# Residue replacements in a minibinder against a DUF2057 protein

The target was a DUF2057 domain-containing protein from Alginatibacterium sediminis: MNMNIRKSIYFGLILFSATQVQAAKLSLDQFVHLSFINGVAANELANSSRKSAELSPGTYQIVVKYGNADTFKKNARPFHSKPNILVIEVDERDMKLALPIGYRNVATARYNFDRTPEWSIEYSDGSRKSLKVEQVSGTVMEYDAKIMAAYEQFKASNE

The starting binder was an 87-residue helical miniprotein: QSELEEFQELLAQFENFQEFSEEYKDKGYKEQLDKFIAKTAERAADFQEAYEAGDEEKASRALLKFADELEPAQMYLQEVEEEEAAQ

In silico complex, binder last:
Amino acid sequence: MNMNIRKSIYFGLILFSATQVQAAKLSLDQFVHLSFINGVAANELANSSRKSAELSPGTYQIVVKYGNADTFKKNARPFHSKPNILVIEVDERDMKLALPIGYRNVATARYNFDRTPEWSIEYSDGSRKSLKVEQVSGTVMEYDAKIMAAYEQFKASNE
Amino acid sequence: QSELEEFQELLAQFENFQEFSEEYKDKGYKEQLDKFIAKTAERAADFQEAYEAGDEEKASRALLKFADELEPAQMYLQEVEEEEAAQ
């Protein structure tokens, strides 16, 4: 009767409200570019670009690169890092993927990327978390295949 | 920064890449360098076509693809330079 119909509609409205999930914004530091999110090229995702992504809560494997390619000076040689694989934990807070400010100096960046770069997430509440990094080895022609293999291992480990 | 300004910055980097790569074409790297040049030039032409047509969405996507093609080209040249310097 009419009372049962009203209860069903009310219950359905509650269920629709419970399915809303807010995305958090990930932004990247200067000279840092987003290459992959969970094995998908960032430029193929509607919710991402080279410098940002919108992510629902969860654990993500991302691939980033440092590239000081902004110079227009003749004979200047930019520096590009190898792909860096990171695992980030996303919740409701906005995030910035950051490197130490000294990495804006190319010589400092090269020195640290030849060793172990120091990645961190800066959350919108002011907290920070250091990230483990895996730098992809080999040549530029091998990188995409190695990135896809790393994602398959990540996916298998988180099942 | 406007899309045209960003394109001009990337184009200058691409011109530098082409100039810097000339030194290595006689050292066995010509075929791969030429492949990067051709593909990256194709992406640059895609932007120019879309921008001249007034297709802002297509121009924005083409600009992104130009940047994403230029990056591995520059990384490859960096590897070549490092390899040659080690000899």
């Amino acid at each position: 009767m009419n009372m049962n119909i009203r209860k069903s509609i009310y219950f359905g409205l509650i269920l629709f409200s419970a399915t809303q999930v807010q995305a958090a914004k990930l932004s990247l530091d200067q000279f840092v570019h987003l290459s992959f999110i969970n094995g998908v090229a960032a430029n193929e995702l509607a919710n991402s670009s080279r410098k940002s992504a919108e992510l629902s809560p969860g654990t993500y494997q991302i691939v980033v690169k440092y590239g000081n390619a902004d110079t227009f000076k003749k004979n200047a040689r930019p520096f590009h890092s190898k792909p860096n694989i990171l695992v980030i934990e996303v919740d409701e807070r906005d995030m910035k993927l950051a490197l130490p400010i000294g990495y804006r100096n190319v010589a400092t960046a090269r020195y640290n990327f030849d060793r172990t770069p120091e990645w961190s997430i800066e959350y919108s509440d002011g907290s920070r978390k250091s990230l483990k990094v895996e730098q992809v080895s080999g040549t530029v022609m091998e990188y995409d295949a190695k990135i896809m293999a790393a994602y398959e291992q990540f996916k298998a480990s988180n099942e | 920064q406007s899309e045209l300004e960003e394109f001009q910055e990337l184009l200058a980097q691409f011109e530098n890449f082409q100039e810097f790569s000339e030194e290595y074409k006689d050292k066995g790297y010509k075929e791969q360098l030429d492949k990067f040049i051709a593909k990256t030039a194709e992406r640059a032409a895609d932007f120019q076509e879309a921008y001249e047509a007034g297709d802002e969405e297509k121009a924005s996507r083409a600009l992104l693809k130009f940047a994403d093609e230029l990056e591995p080209a520059q990384m490859y040249l960096q590897e070549v330079e490092e390899e040659e310097a080690a000899q």

The binder's helix 3 lay across target N43, R50, K65, H80 and V140. Helix 1 reached the target loop holding N75 and R77, and helix 2 met target M141. All structures and effects on binding here were computed, and none was measured.

## E3L, F20W and L64M

This variant's predicted grip on the target was tighter than the starting binder's. In helix 1, L3 stayed off the interface, while the larger W20 ring kept target R77 and traded N75 for P78. In helix 3, M64 packed against target S49 instead of N43 and R50. Binder E23 gained a salt bridge to target R77, and binder E82 lost one to target R110. No single replacement could be credited, and all three entered the working design.

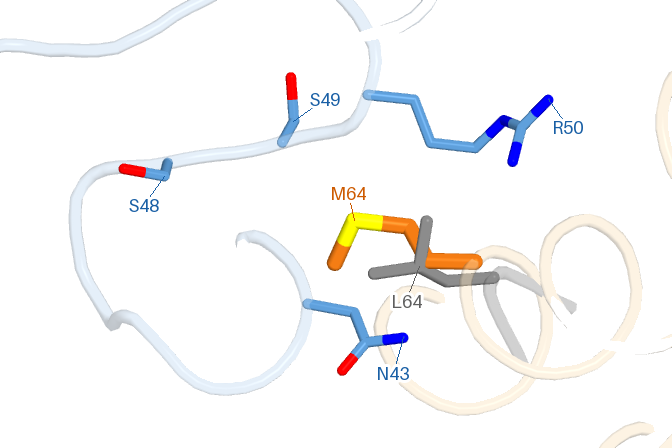
L64M beside target N43, S48, S49 and R50, with the old side chain gray, the new one orange and target residues blue. The close-ups each come from a single predicted structure, whose polar contacts are dashed; the text counts only contacts that most of the models share.

## Q32L

Q32L left predicted affinity about the same. The helix 2 glutamine had rested on target M141, and leucine made no lasting contact, so that contact seemed dispensable. Q32 stayed.

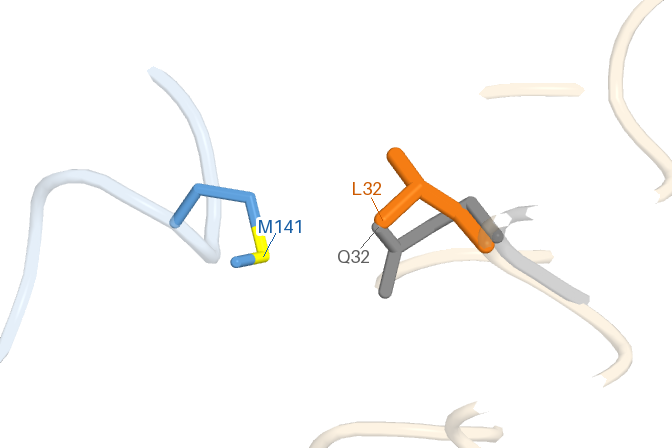
Q32L beside target M141.

## Q32M and M75F

Set against the working design, this variant's modelled binding was far inferior, with no reliable placement on the target. Binder Q32 had touched target M141, while M75 in helix 3 had nestled among target K65, H80, V140 and Y143. A rigid ring may not have fitted where flexible methionine did, although the replacements were not separated. Both were dropped.

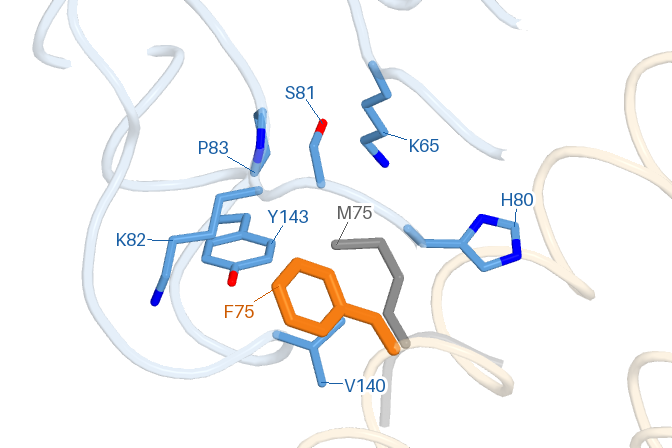
M75F among target K65, H80, S81, K82, P83, V140 and Y143.

## E19D

In silico, E19D was on par with the working design. The helix 1 glutamate had no persistent contact, and the shorter aspartate only grazed target K74. It was not kept.

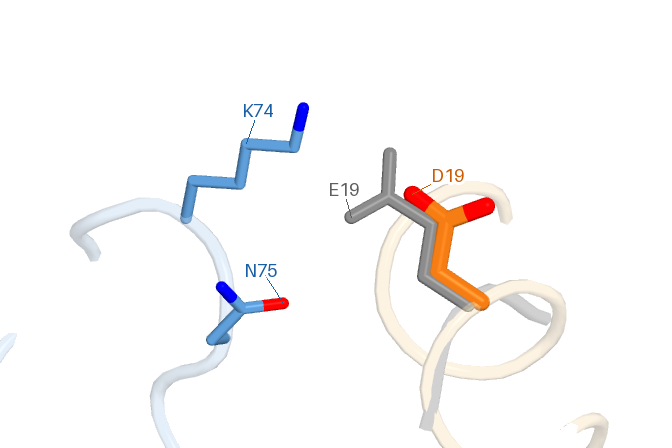
E19D near target K74 and N75.

## D68E and E79N

The binder with this pair was predicted to underperform the working design badly, and no trustworthy complex emerged. In helix 3, D68 had hydrogen-bonded to target N43 and formed a salt bridge with R50. Binder E79 had packed against target T139 and V140 and hydrogen-bonded to the V140 backbone. Lengthening one side chain or shortening and neutralizing the other could have spoiled those bonds. Neither was kept.

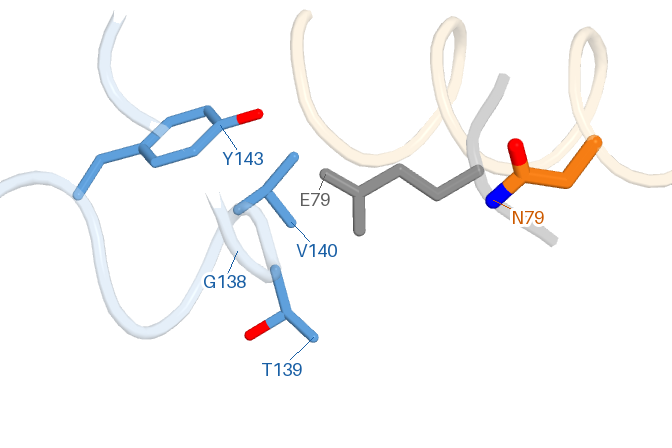
E79N beside target G138, T139, V140 and Y143.

## E19T and F36L

Put simply, this pair made the modelled binder stick less tightly. Binder T19 merely brushed target N75, and L36 in helix 2 lost the phenylalanine's packing against target M141. Rings pack well against methionine, making F36L the likelier but unproven cause. Both were discarded.

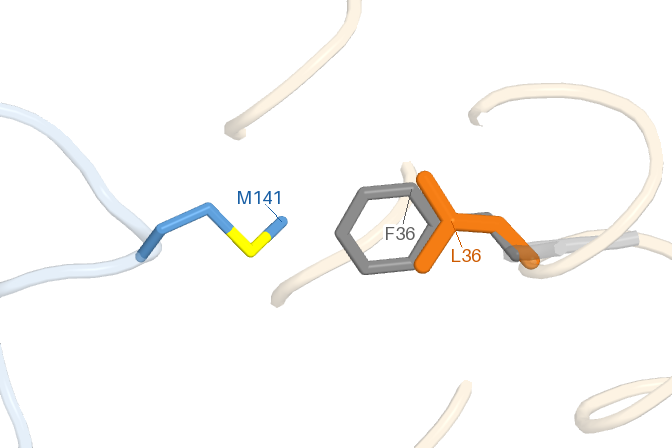
F36L beside target M141.

## A67E

The A67E variant's predicted grip was no tighter or looser. In helix 3, glutamate kept alanine's packing against target R50 and added a salt bridge. However, binder R61 lost its hydrogen bonds to the backbone of target N43 and L45, and binder E23 lost target R77, perhaps cancelling the gain. A67 stayed.

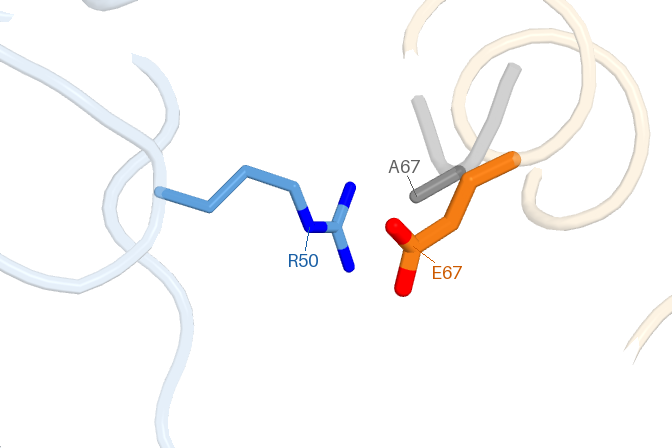
A67E beside target R50.

## R61L, D68Q and M75I

These helix 3 replacements lowered predicted affinity. L61 could not make arginine's hydrogen bonds to the target backbone. Neutral Q68 lost the salt bridge to target R50 and scarcely reached N43. Branched I75 kept target H80 and V140 but lost K65 and Y143. Any of these losses could have mattered, and the variant was dropped.

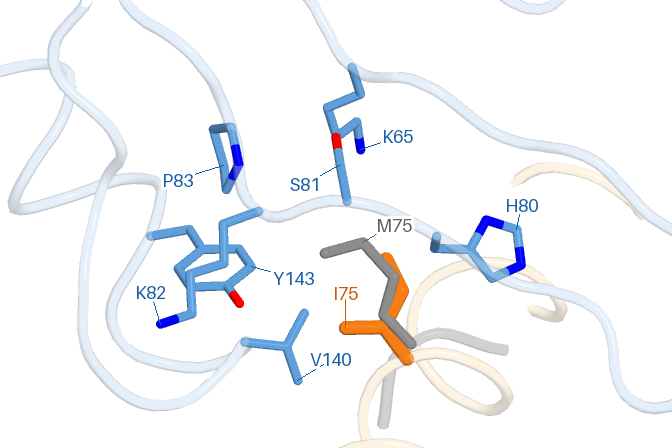
M75I among target K65, H80, S81, K82, P83, V140 and Y143.

## M64Y

Against the working design, M64Y's computed binding was essentially indistinguishable. Methionine had touched only target S49, whereas tyrosine also covered A42, N43 and R50 and hydrogen-bonded to the S49 backbone. Binder E71 lost its salt bridge to target R50, possibly offsetting this. M64 stayed.

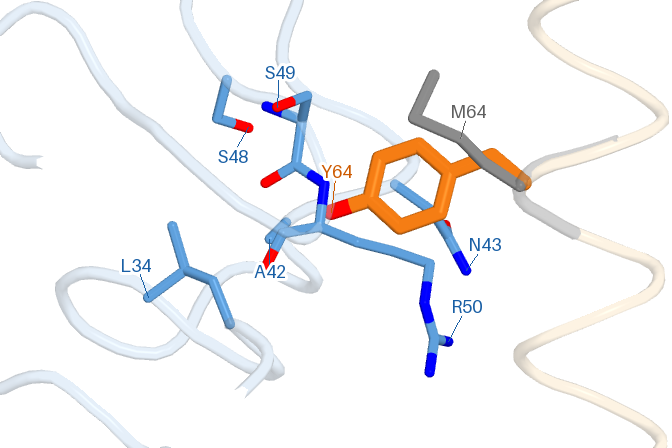
M64Y near target L34, A42, N43, S48, S49 and R50.

## Q74Y

In silico, Q74Y held affinity about level. The helix 3 tyrosine packed against target P78 and H80 as glutamine had, but lost the H80 hydrogen bond. Ring packing may have compensated. Q74 stayed.

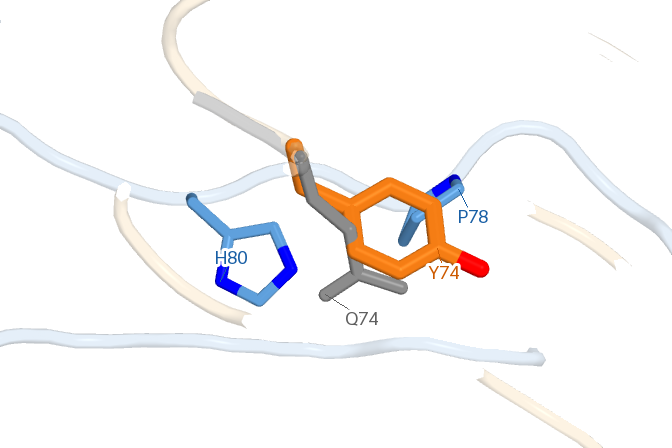
Q74Y beside target P78 and H80.

## E79L

The binder with E79L was predicted to underperform the working design. Leucine's side chain could not hydrogen-bond to the target V140 backbone, and it only skimmed V140 and Y143. Binder M75 also shifted from target K65 and Y143 toward S81 and K82. This lone replacement suggested that glutamate helped anchor the region, and E79 stayed.

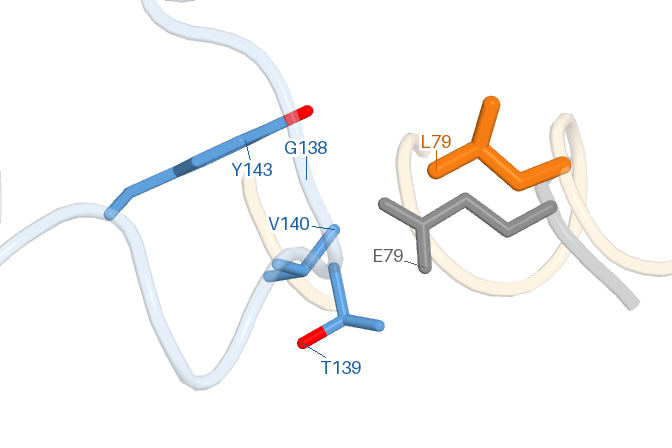
E79L beside target G138, T139, V140 and Y143.

## N16Q and A73S

This pair made the modelled binder stick more tightly. In helix 1, N16 had grazed target N75 and Q16 made no lasting contact, nor did either residue at 73 in helix 3. Binder Y76 gained packing with target M141 and binder E81 with target R77, while the E23 salt bridge disappeared. The contacts did not clearly explain the gain. Both replacements joined the working design.

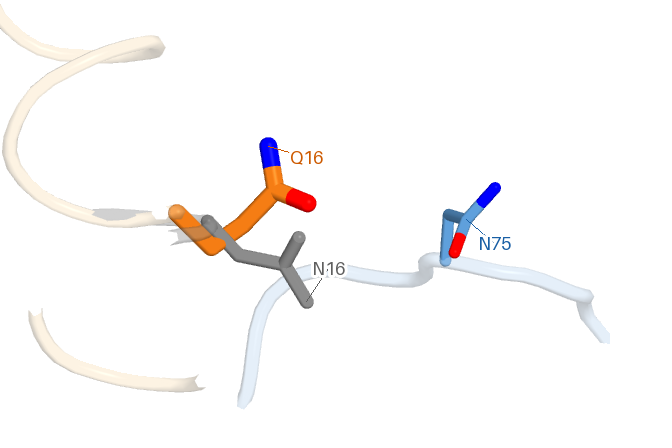
N16Q near target N75.

## Q74E

The Q74E variant's predicted grip was about as before. Glutamate kept the hydrogen bond to target H80 and packed against P78 instead of H80. The added charge brought no evident benefit, so Q74 stayed.

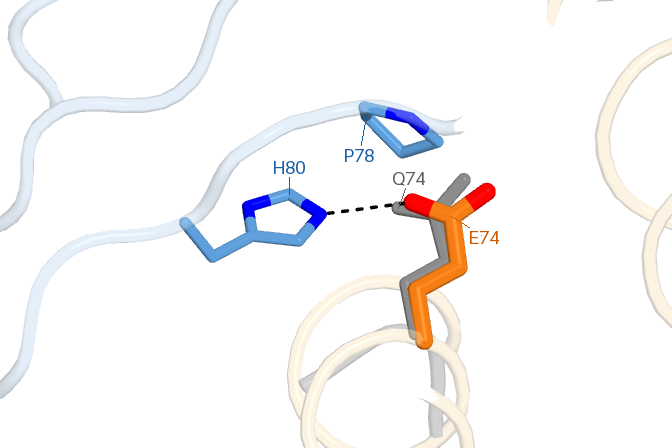
Q74E beside target P78 and H80.

## P72R

P72R raised predicted affinity. Proline had hardly reached target V140, whereas arginine packed against it. Binder E79 gained a hydrogen bond to target T139, and binder R61 gained packing with target N43. The longer side chain may have helped, as may removing a proline, which lacks the backbone NH needed for regular bonding within helix 3. R72 joined the working design.

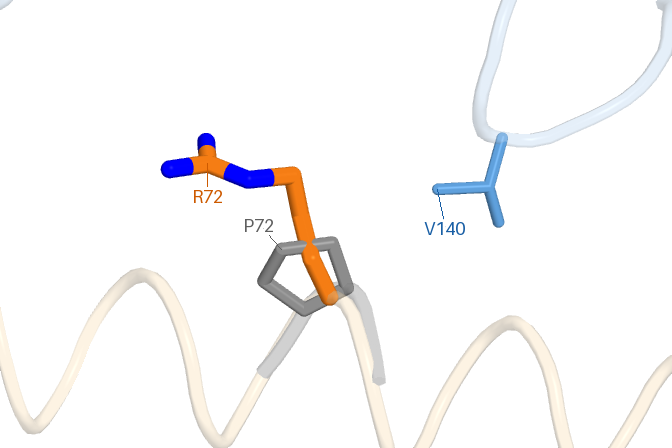
P72R beside target V140.

## D68Q, Q74Y and Y76F

This variant's modelled binding was far inferior to the working design's. Binder Q68 kept the hydrogen bond to target N43 but lost the R50 salt bridge. Y74 gave up its hydrogen bond to target H80, and F76 packed against target V140 instead of M141. Q74Y alone had been tolerated earlier, so suspicion fell on the other two. None was kept.

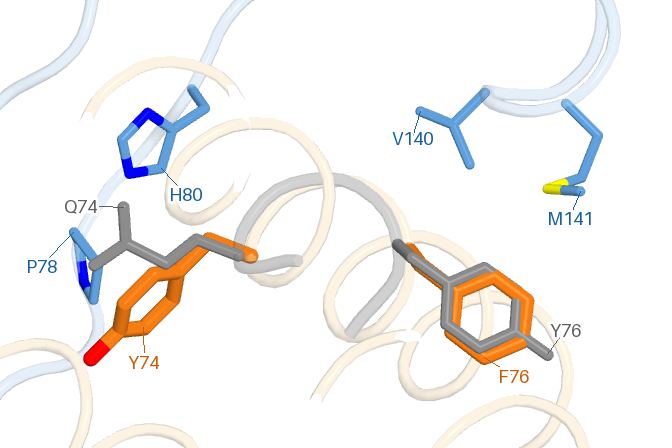
Q74Y and Y76F beside target P78, H80, V140 and M141.

## Q13L, W20L and M64F

In silico, this variant was on par with the working design. Binder position 13 had no stable contact before or after. Tryptophan at 20 had by then spanned target N75 through P78, and leucine kept only R77. F64 extended from target S49 to A42, N43 and R50. Loss and gain may have balanced, or neither mattered much. The working design stood.

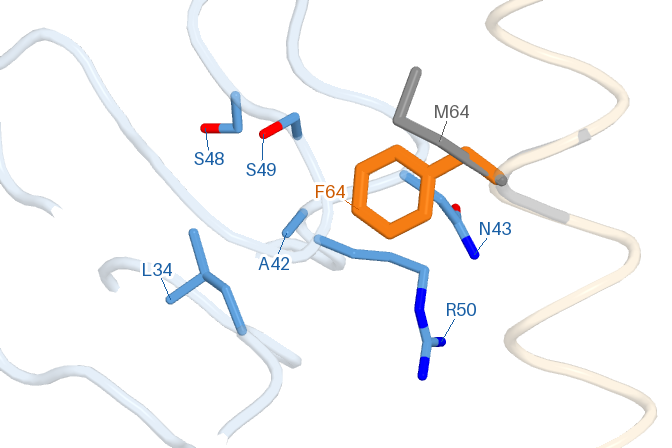
M64F near target L34, A42, N43, S48, S49 and R50.

## F7Y, Q32M and R72L

The binder with these replacements was predicted to match the working design. Position 7 in helix 1 stayed off the interface, M32 kept target M141, and L72 kept target V140. This suggested that position 72 did not need a charge, and that M75F had driven the earlier collapse with Q32M. None was adopted.

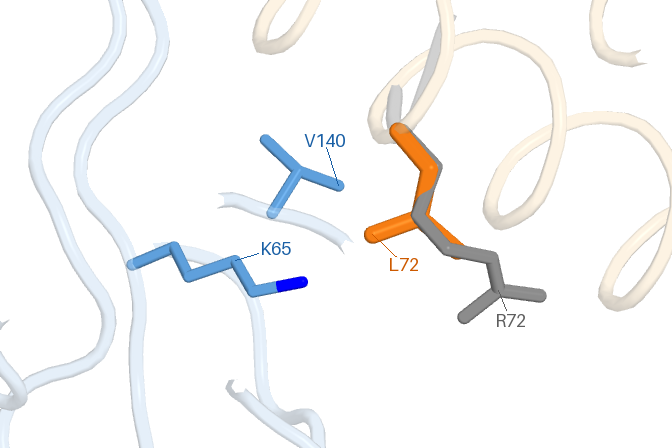
R72L near target K65 and V140.

## The final design

The best design carried E3L, N16Q, F20W, L64M, P72R and A73S. It had a confidently modelled interface and was predicted to bind far better than the start: QSLLEEFQELLAQFEQFQEWSEEYKDKGYKEQLDKFIAKTAERAADFQEAYEAGDEEKASRALMKFADELERSQMYLQEVEEEEAAQ

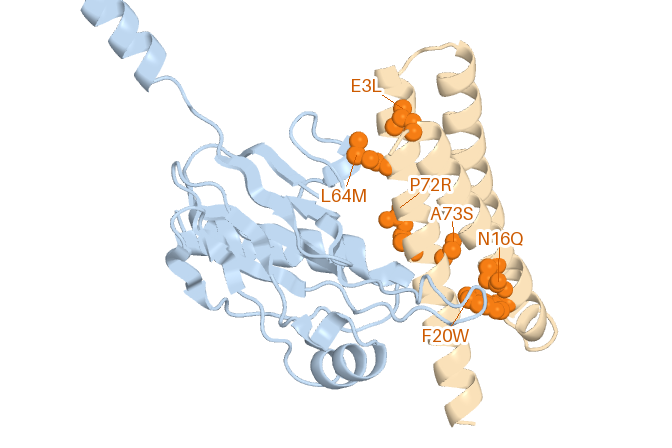
The final complex, with the target pale blue, the binder pale orange and side chains that differ from the start as orange spheres.

## What this target wanted from a binder

The predictions favored an interface carried by helix 3. Its polar anchors were binder D68 against target N43 and R50, and binder E79 against the target V140 backbone. Binder R61 added backbone hydrogen bonds, and binder E71, never replaced, paired with target R50 and K65. Between the anchors, the models favored flexible methionine at 75 and a side chain able to reach target V140 at 72, either arginine or leucine. Binder F36 and Y76 covered target M141, and W20 covered the target loop around R77.

Binder positions 32, 64 and 74 tolerated varied side chains, but extra contacts at 64 or another acid at 67 brought no predicted gain. The clearest thing to avoid was leucine in place of E79. Every variant that changed binder F36, R61, D68, M75 or Y76 also lost predicted affinity, though always with other replacements present, so the predictions more tentatively favored leaving those residues alone.